# Editing a nanobody against a bacterial PH domain-containing protein

Target, a bacterial PH domain-containing protein: MDTPNNKQELIVLVQKIMSAKGTQEEIDEWIEELESKVLHPRVADLIYHENLTAEEVVEKALAYKPFNL

Starting nanobody, numbered sequentially along the chain: QVQLVESGGGLVQPGGSLRLSCAASGFDFSKYIMNWVRQPPGKGLEWVSAIARSNGITYYADSVEGRFTIIRDNDKKMVYLQMTSLKTEDTAVYYCARVKRSPGLDEEDLFAPEGQGTQVTVSS

The predicted pose of the binder on its target:
Amino acid sequence: MDTPNNKQELIVLVQKIMSAKGTQEEIDEWIEELESKVLHPRVADLIYHENLTAEEVVEKALAYKPFNL
Amino acid sequence: QVQLVESGGGLVQPGGSLRLSCAASGFDFSKYIMNWVRQPPGKGLEWVSAIARSNGITYYADSVEGRFTIIRDNDKKMVYLQMTSLKTEDTAVYYCARVKRSPGLDEEDLFAPEGQGTQVTVSS
């Protein structure tokens, strides 16, 4: 799959969430969209609790792989 | 009600190929990341692969990368796992499941199987 285009699209989405310039309903929809596209089980925590840039959030989200379940 | 039905398993020799299928119903399939997990004999669940929406990002465990390909068809509500270069270590019951999101769940619960699974046996 072409990860550079997916990565940039995700960065823009995370930037939109971080800006908080929308209704609560719109922001929740953007979070749901992000969560449907990355495997990381707690990607919203990366946004709200770890003081990361949007690019760092996306890099961490895409690097996540579960270890043995 | 949610149903995931796995099929396509069987007995193959090492080096062989199989294609597993997963038929989904009872939920909005296109809104979920879908995954394959497997349970080798006498072991716990092992995550194998995941795929986002159509033409989306794919993920593979290191042990299967380069040998397995995950594919989805949102129109048919199907997920597939194309397996090649099979090894005896790939012997397991294979399950598909949705990737769940819930604060406080252990990773095992986020990727937990929802169907009966399909047996893959790789043996000389």
């Amino acid at each position: 799959m072409d990860t550079p285009n997916n990565k940039q699209e995700l960065i823009v989405l995370v930037q939109k969430i971080m800006s908080a310039k929308g209704t609560q309903e719109e922001i929740d929809e953007w979070i749901e969209e992000l969560e449907s596209k990355v495997l990381h089980p707690r990607v919203a925590d990366l946004i709200y609790h770890e003081n990361l840039t949007a690019e760092e959030v996306v890099e961490k989200a895409l690097a996540y792989k579960p270890f043995n379940l | 009600q949610v149903q995931l039905v796995e099929s396509g398993g069987g007995l193959v020799q090492p080096g062989g190929s199989l294609r597993l299928s997963c038929a989904a119903s009872g939920f909005d399939f296109s809104k979920y990341i879908m995954n394959w997990v497997r349970q080798p004999p006498g072991k716990g669940l092992e995550w194998v692969s995941a795929i986002a929406r159509s033409n989306g990002i794919t993920y593979y465990a290191d042990s299967v990368e380069g040998r397995f390909t995950i594919i989805r068809d949102n129109d048919k509500k199907m997920v597939y796992l194309q397996m090649t270069s099979l090894k005896t270590e790939d012997t397991a019951v294979y399950y598909c499941a949705r990737v769940k999101r819930s604060p406080g769940l252990d990773e095992e619960d986020l990727f937990a199987p929802e169907g009966q699974g399909t047996q893959v046996t790789v043996s000389s």

All structures and outcomes here were computed rather than measured, with each effect judged by how a structure prediction model scored the interface.

## Step 1: R101->Q, L105->Y and F111->L

Together, R101->Q, L105->Y and F111->L were predicted to diminish binding. In the parent sequence, binder R101 hydrogen-bonded to the backbone of target E35, V38 and H40, binder L105 made a backbone hydrogen bond with target R42, and binder F111 lay against target L39 and P66. The variant could not be placed reliably, so no single edit could be blamed. All were dropped.

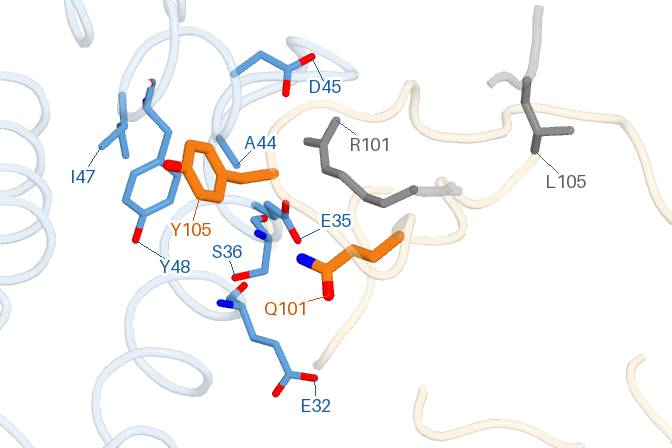
R101->Q and L105->Y near target E35, D45 and Y48, with old side chains gray, new ones orange and target residues blue. Each close-up shows one of several predicted models, with close polar atoms joined by dashes; the discussion ignores those that don't recur across predictions.

## Step 2: I33->Y, I57->Y and Y59->H

The edits I33->Y, I57->Y and Y59->H gave a far poorer predicted binder and were discarded. Binder I33 had touched target S36, V38 and L39, binder I57 had met target N6 and L62, and binder Y59 had rested on target L39. No dependable pose emerged. Two bulky tyrosines and a more polar histidine may have fitted this partly hydrophobic surface badly.

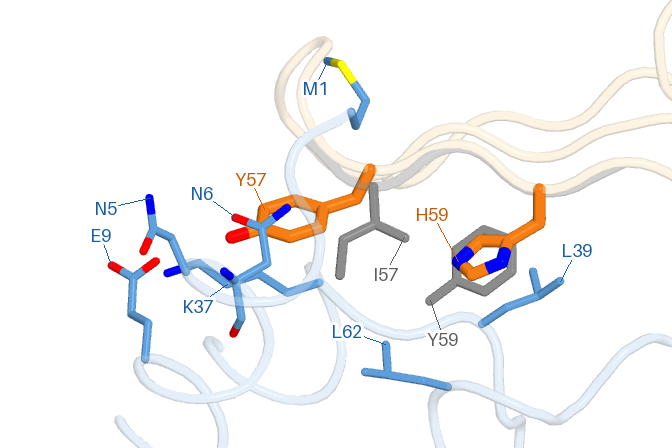
I57->Y and Y59->H near target N6, K37, L39 and L62.

## Step 3: G56->P, E107->L and L110->G

With G56->P, E107->L and L110->G, the design was far inferior by the score, so the parent sequence stayed. Binder G56 had only grazed target M1, but binder E107 had hydrogen-bonded to target Y64 and binder L110 had leaned on target P41. Leucine's side chain cannot hydrogen-bond and glycine offers little packing, although the new pose was too uncertain to confirm either explanation.

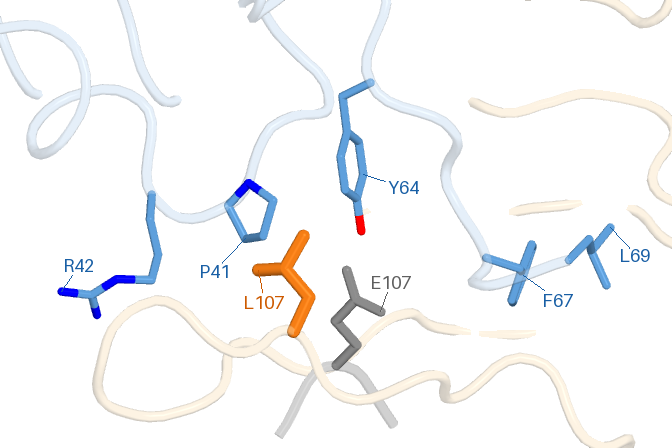
E107->L near target P41, R42 and Y64.

## Step 4: L110->K

L110->K alone was predicted to diminish binding and was rejected. The model found no clear placement, but a charged lysine was plausibly a poor substitute for leucine against the nonpolar ring of target P41.

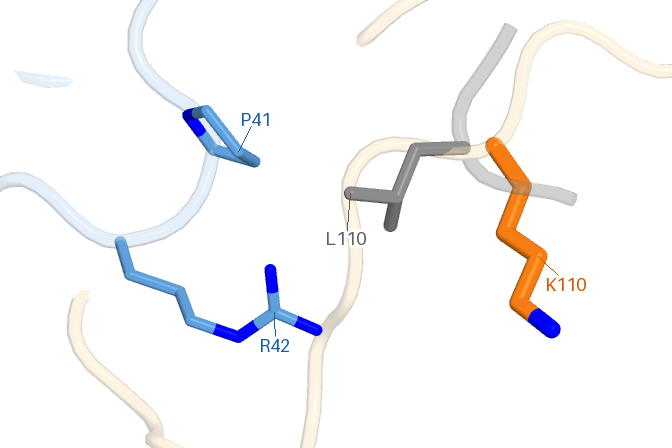
L110->K beside target P41 and R42.

## Step 5: R101->Q, E107->D and L110->G

A variant carrying R101->Q, E107->D and L110->G was predicted to bind worse and was set aside. Each edit shortened a side chain, perhaps leaving the target's E35–H40 backbone, Y64 or P41 out of reach. The new contacts could not be assigned.

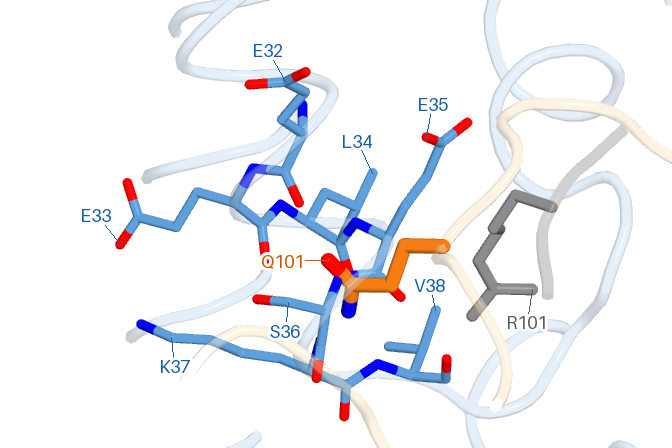
R101->Q near target E35, S36 and V38.

## Step 6: A52->M, G56->N, R101->H and E108->P

Combining A52->M, G56->N, R101->H and E108->P produced a poorer predicted binder, which was not kept. Binder A52 had sat against target K37 and binder E108 against target L69, while binder R101 had supplied hydrogen bonds to the target backbone. With four edits and no trustworthy pose, the cause stayed unresolved.

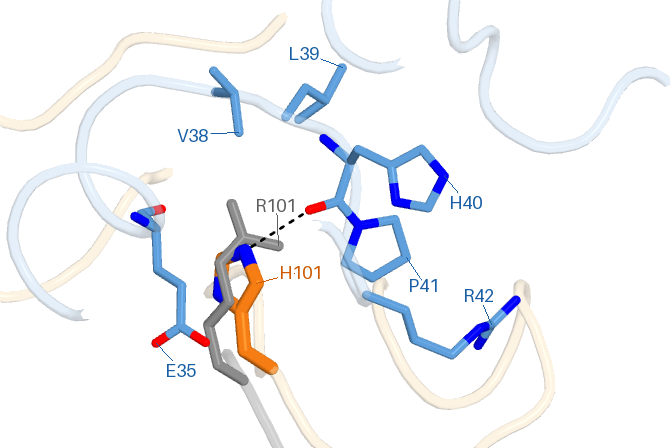
R101->H near target E35, V38 and H40.

## Step 7: I33->V, R101->W and E107->F

The set I33->V, R101->W and E107->F was inferior by the score, leaving the parent sequence unchanged. It trimmed a side chain touching target L39 and replaced two charged hydrogen-bonding residues with aromatics. The rings may have been poor partners for the target backbone and the hydroxyl of target Y64, though their placement was uncertain.

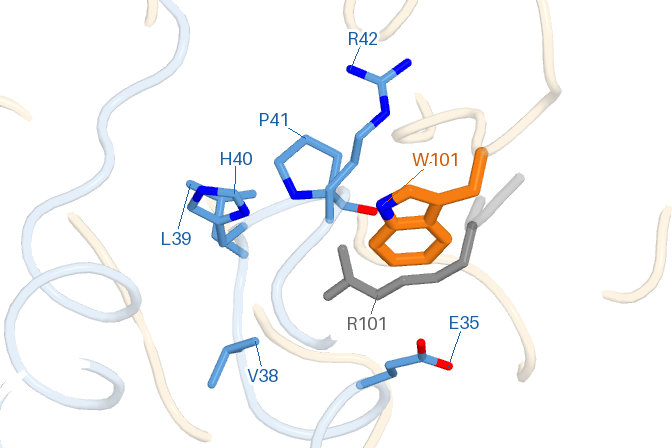
R101->W near target E35, L39 and H40.

## Step 8: P103->R

P103->R left predicted binding about the same and was not adopted. The proline had no consistent target contact. The arginine formed a salt bridge with target D45 but also approached the positive target R42, so attraction and repulsion may have cancelled.

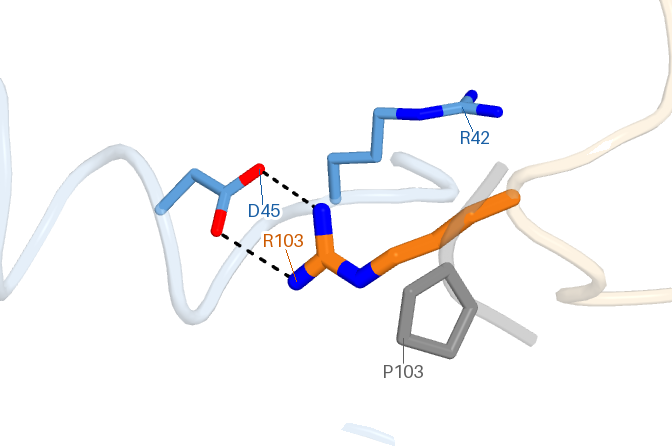
P103->R with target R42 and D45.

## Step 9: I57->F

On its own, I57->F made a poorer predicted binder and was dropped. Isoleucine had fitted against target N6 and L62. The variant had no reliable pose, so contacts could not explain the loss.

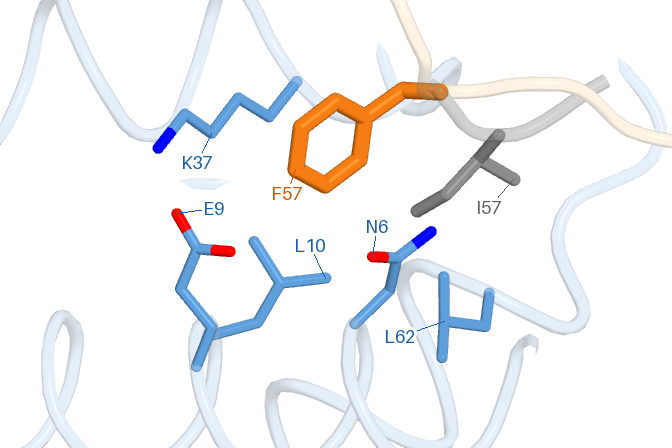
I57->F near target N6, E9, L10, K37 and L62.

## Step 10: S54->D, I57->F and R101->Q

Together, S54->D, I57->F and R101->Q were predicted to boost binding, and the variant became the parent sequence. The pose shifted, with binder F57 lying against target N6, E9, L10 and K37. Binder Q101 kept only the hydrogen bond to the backbone of target E35, and binder D54, like the serine before it, had no stable contact. Elsewhere, binder F111 gained target F67, while binder W47 and E65 lost their contacts with target K65.

I57->F had scored worse alone, and R101->Q had appeared in two inferior combinations. The shifted pose may have suited the ring better, but the gain belonged to the edits as a group.

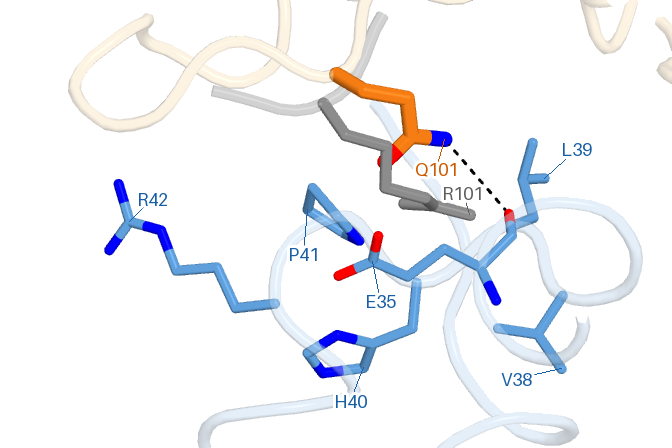
R101->Q with target E35, V38 and H40.

## Step 11: A50->Y, A52->Q, Y59->I and G104->V

After A50->Y, A52->Q, Y59->I and G104->V, the design was predicted to bind much worse and was discarded. Binder A50 and A52 had nestled against target L39 and K37, respectively. Binder Y59 had hydrogen-bonded to the backbone of target K37 and touched target L39 and L62, whereas binder G104 only brushed target R42. Crowding at the alanine sites and loss of the tyrosine hydroxyl were plausible causes, with no firm pose to check them against.

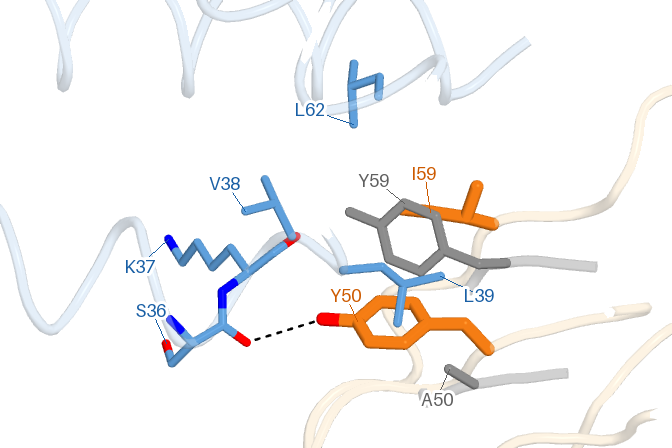
Y59->I and A50->Y near target K37, L39 and L62.

## Step 12: E108->P

E108->P was far inferior by the score and was rejected. Binder E108 no longer had a consistent target contact, and the variant could not be placed with confidence. Proline might have distorted the binder's loop.

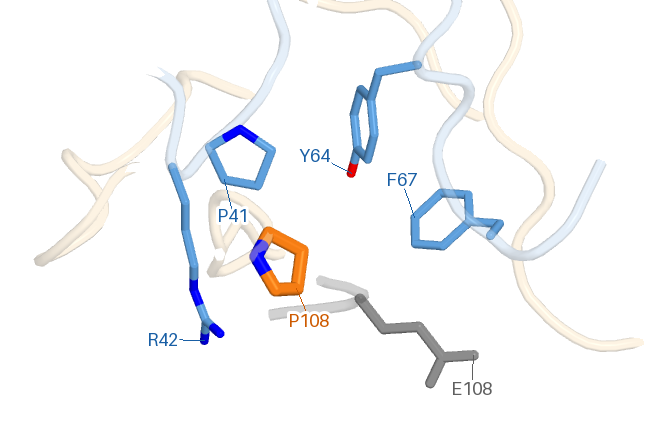
E108->P near target P41, R42, Y64 and F67.

## Step 13: E108->W

E108->W was predicted to diminish binding sharply and was also dropped. Again there was no dependable pose and no explanation in the contacts. Since two very different replacements both fared badly, glutamate's charge or its influence on loop shape may have mattered more than any peculiarity of proline.

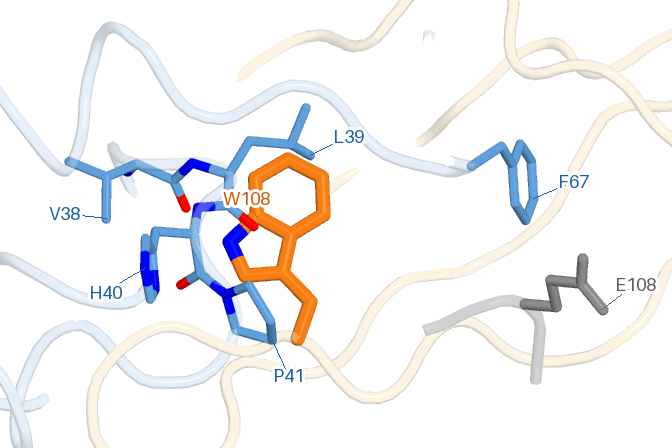
E108->W near target L39, P41 and F67.

## Step 14: G56->N

G56->N yielded a better predicted binder and entered the parent sequence. Glycine had just skimmed target N6, and asparagine made no lasting contact, so the interface did not explain the gain.

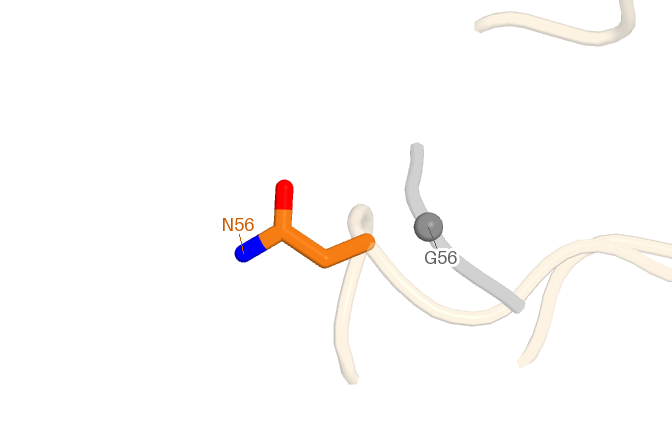
G56->N, with no target residue close enough to be drawn.

## Step 15: K100->Y, P103->R, L110->S and F111->L

The combination K100->Y, P103->R, L110->S and F111->L was superior by the score and was carried forward. Binder P103 had only grazed target P41 and R42, whereas binder R103 lay against target E35 and formed a salt bridge with it. Unlike in step 8, the arginine found an acidic partner without a close like charge, which may have helped, although no edit was isolated.

Binder L111 kept the contact with target F67, and binder positions 100 and 110 had no stable contacts before or after. Binder N56 gained a backbone hydrogen bond with target N6, while binder Q101 stopped packing against target E35.

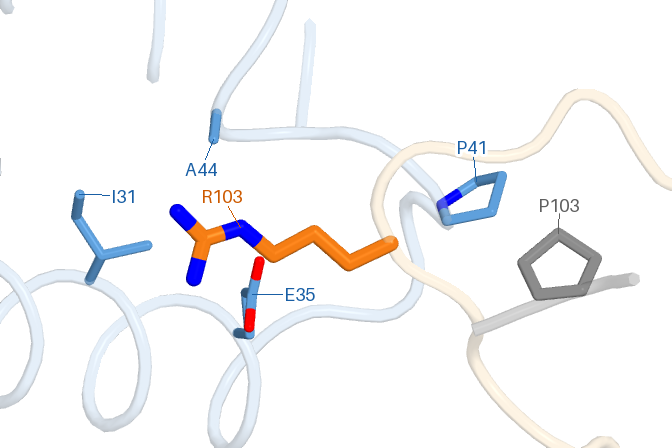
P103->R near target I31, E35, P41 and A44.

## Step 16: F57->I

The reversion F57->I gave a far poorer predicted binder, so phenylalanine stayed. Its ring had spanned target N6, E9, L10 and K37, a surface that isoleucine probably could not cover, though the variant's pose was uncertain. Step 9 had favored isoleucine, so the preferred residue evidently depended on the rest of the binder.

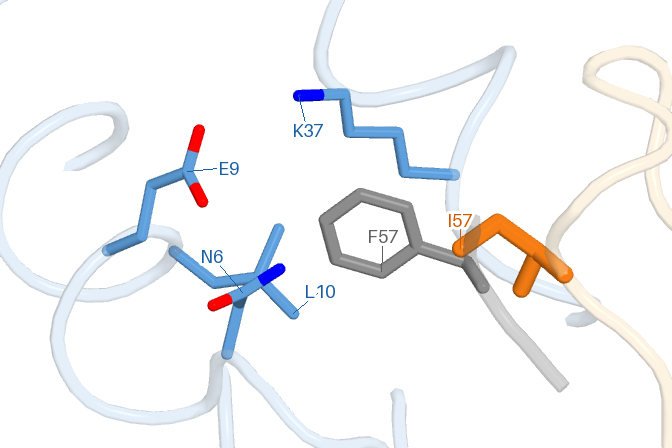
F57->I with target N6, E9, L10 and K37.

## Step 17: Y59->W

With Y59->W, the nanobody was predicted to bind much worse, and the edit was discarded. Tyrosine had contacted target D2, L39 and L62 and hydrogen-bonded to the backbone of target K37. Tryptophan is larger and lacks the hydroxyl, and either difference might explain why no clear pose emerged.

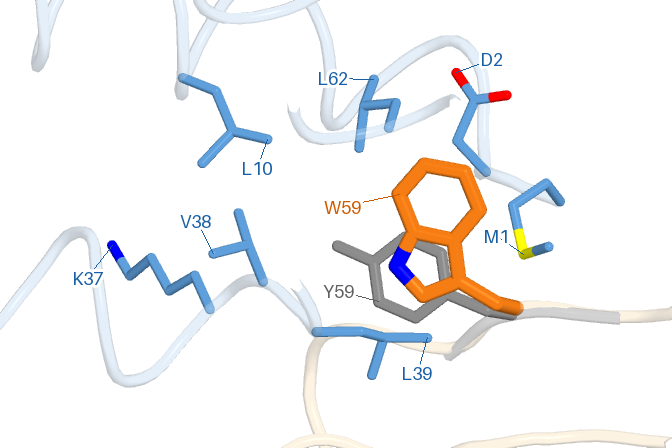
Y59->W near target D2, K37, L39 and L62.

## Step 18: R53->N and S102->L

The pair R53->N and S102->L was far inferior by the score and was not kept. Binder R53 had made a salt bridge with target E32 and hydrogen bonds to the backbone of target E35 and S36, whereas asparagine reached only target S36. Binder position 102 merely traded glancing contacts with target P41 and R42 for one with target E35.

The pose shifted, and binder D54 lost the contacts it had by then acquired with target S36 and K37. New contacts from binder W47 to target L39, and from binder Y60 and D62 to target K65, did not compensate. Losing arginine's reach and charge seemed the likelier cause, but that edit was not tested alone.

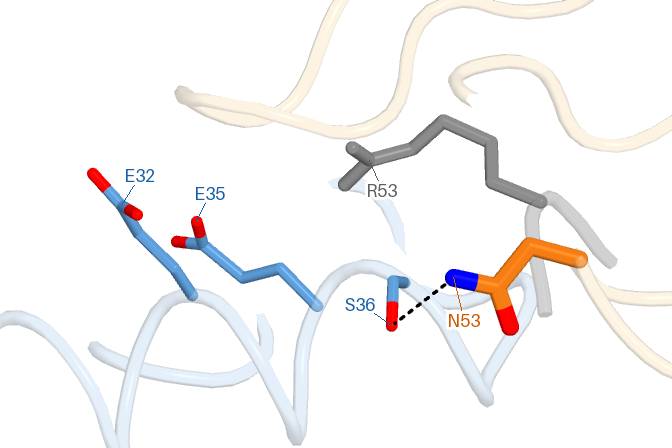
R53->N with target E32, E35 and S36.

## Step 19: N55->P and L105->Y

N55->P and L105->Y were together predicted to boost binding, and both were kept. Binder L105 had hardly reached target R42, but tyrosine settled against target L39, Y64 and P66 and made a backbone hydrogen bond with target Y64. Binder position 55 had no stable contact either way, and binder N56 lost its bond with target N6. The new aromatic packing probably contributed, although proline might also have helped by stiffening its loop.

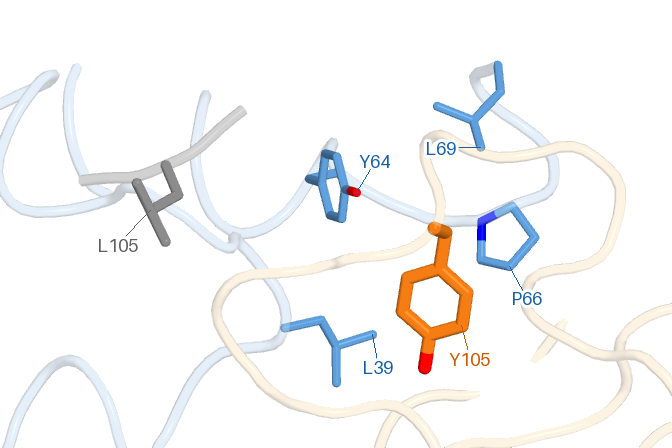
L105->Y near target L39, Y64, P66 and L69.

## The final design

The best design carried the edits from steps 10, 14, 15 and 19. It had a confidently modelled interface and was predicted to bind far better than the starting nanobody.

Final sequence: QVQLVESGGGLVQPGGSLRLSCAASGFDFSKYIMNWVRQPPGKGLEWVSAIARDPNFTYYADSVEGRFTIIRDNDKKMVYLQMTSLKTEDTAVYYCARVYQSRGYDEEDSLAPEGQGTQVTVSS

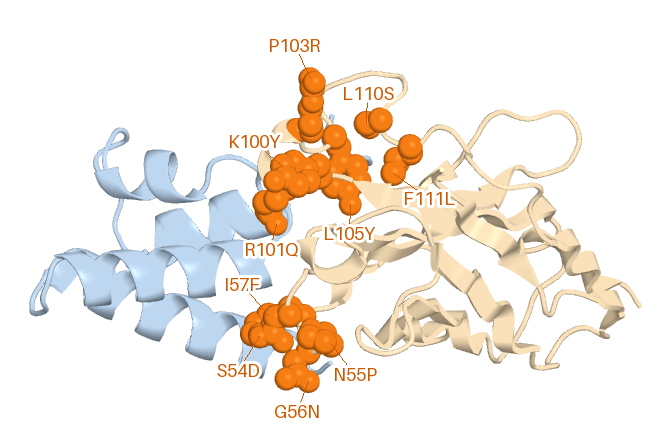
The final complex, with the target pale blue, the binder pale orange and side chains that differ from the start as orange spheres.

## What this target wanted from a binder

The predictions favored nonpolar cover for target L39, supplied by binder I33, a small A50, and the rings of Y59 and Y105. In the later pose they also favored phenylalanine at binder position 57, against target N6, E9, L10 and K37. Binder A52 sat against target K37, while binder W47, Y105 and L111 covered target P66.

Around this packing, the favored design hydrogen-bonded to the target backbone between E35 and H40 through binder R53, D54, Y59 and Q101, and to target Y64 through binder Y105 and D106. Long, positive side chains appeared to suit the acidic target helix bearing E32 and E35, most clearly at binder position 53.

The predictions disfavored tryptophan at binder position 59, proline or tryptophan at 108, isoleucine at 57 in the later pose, and lysine at 110 in the starting one. Combinations that enlarged binder A50 and A52 or removed binder R53 also fared poorly. Because an edit could score worse in one background and be preferred in another, these preferences were best read together with the pose in which they arose.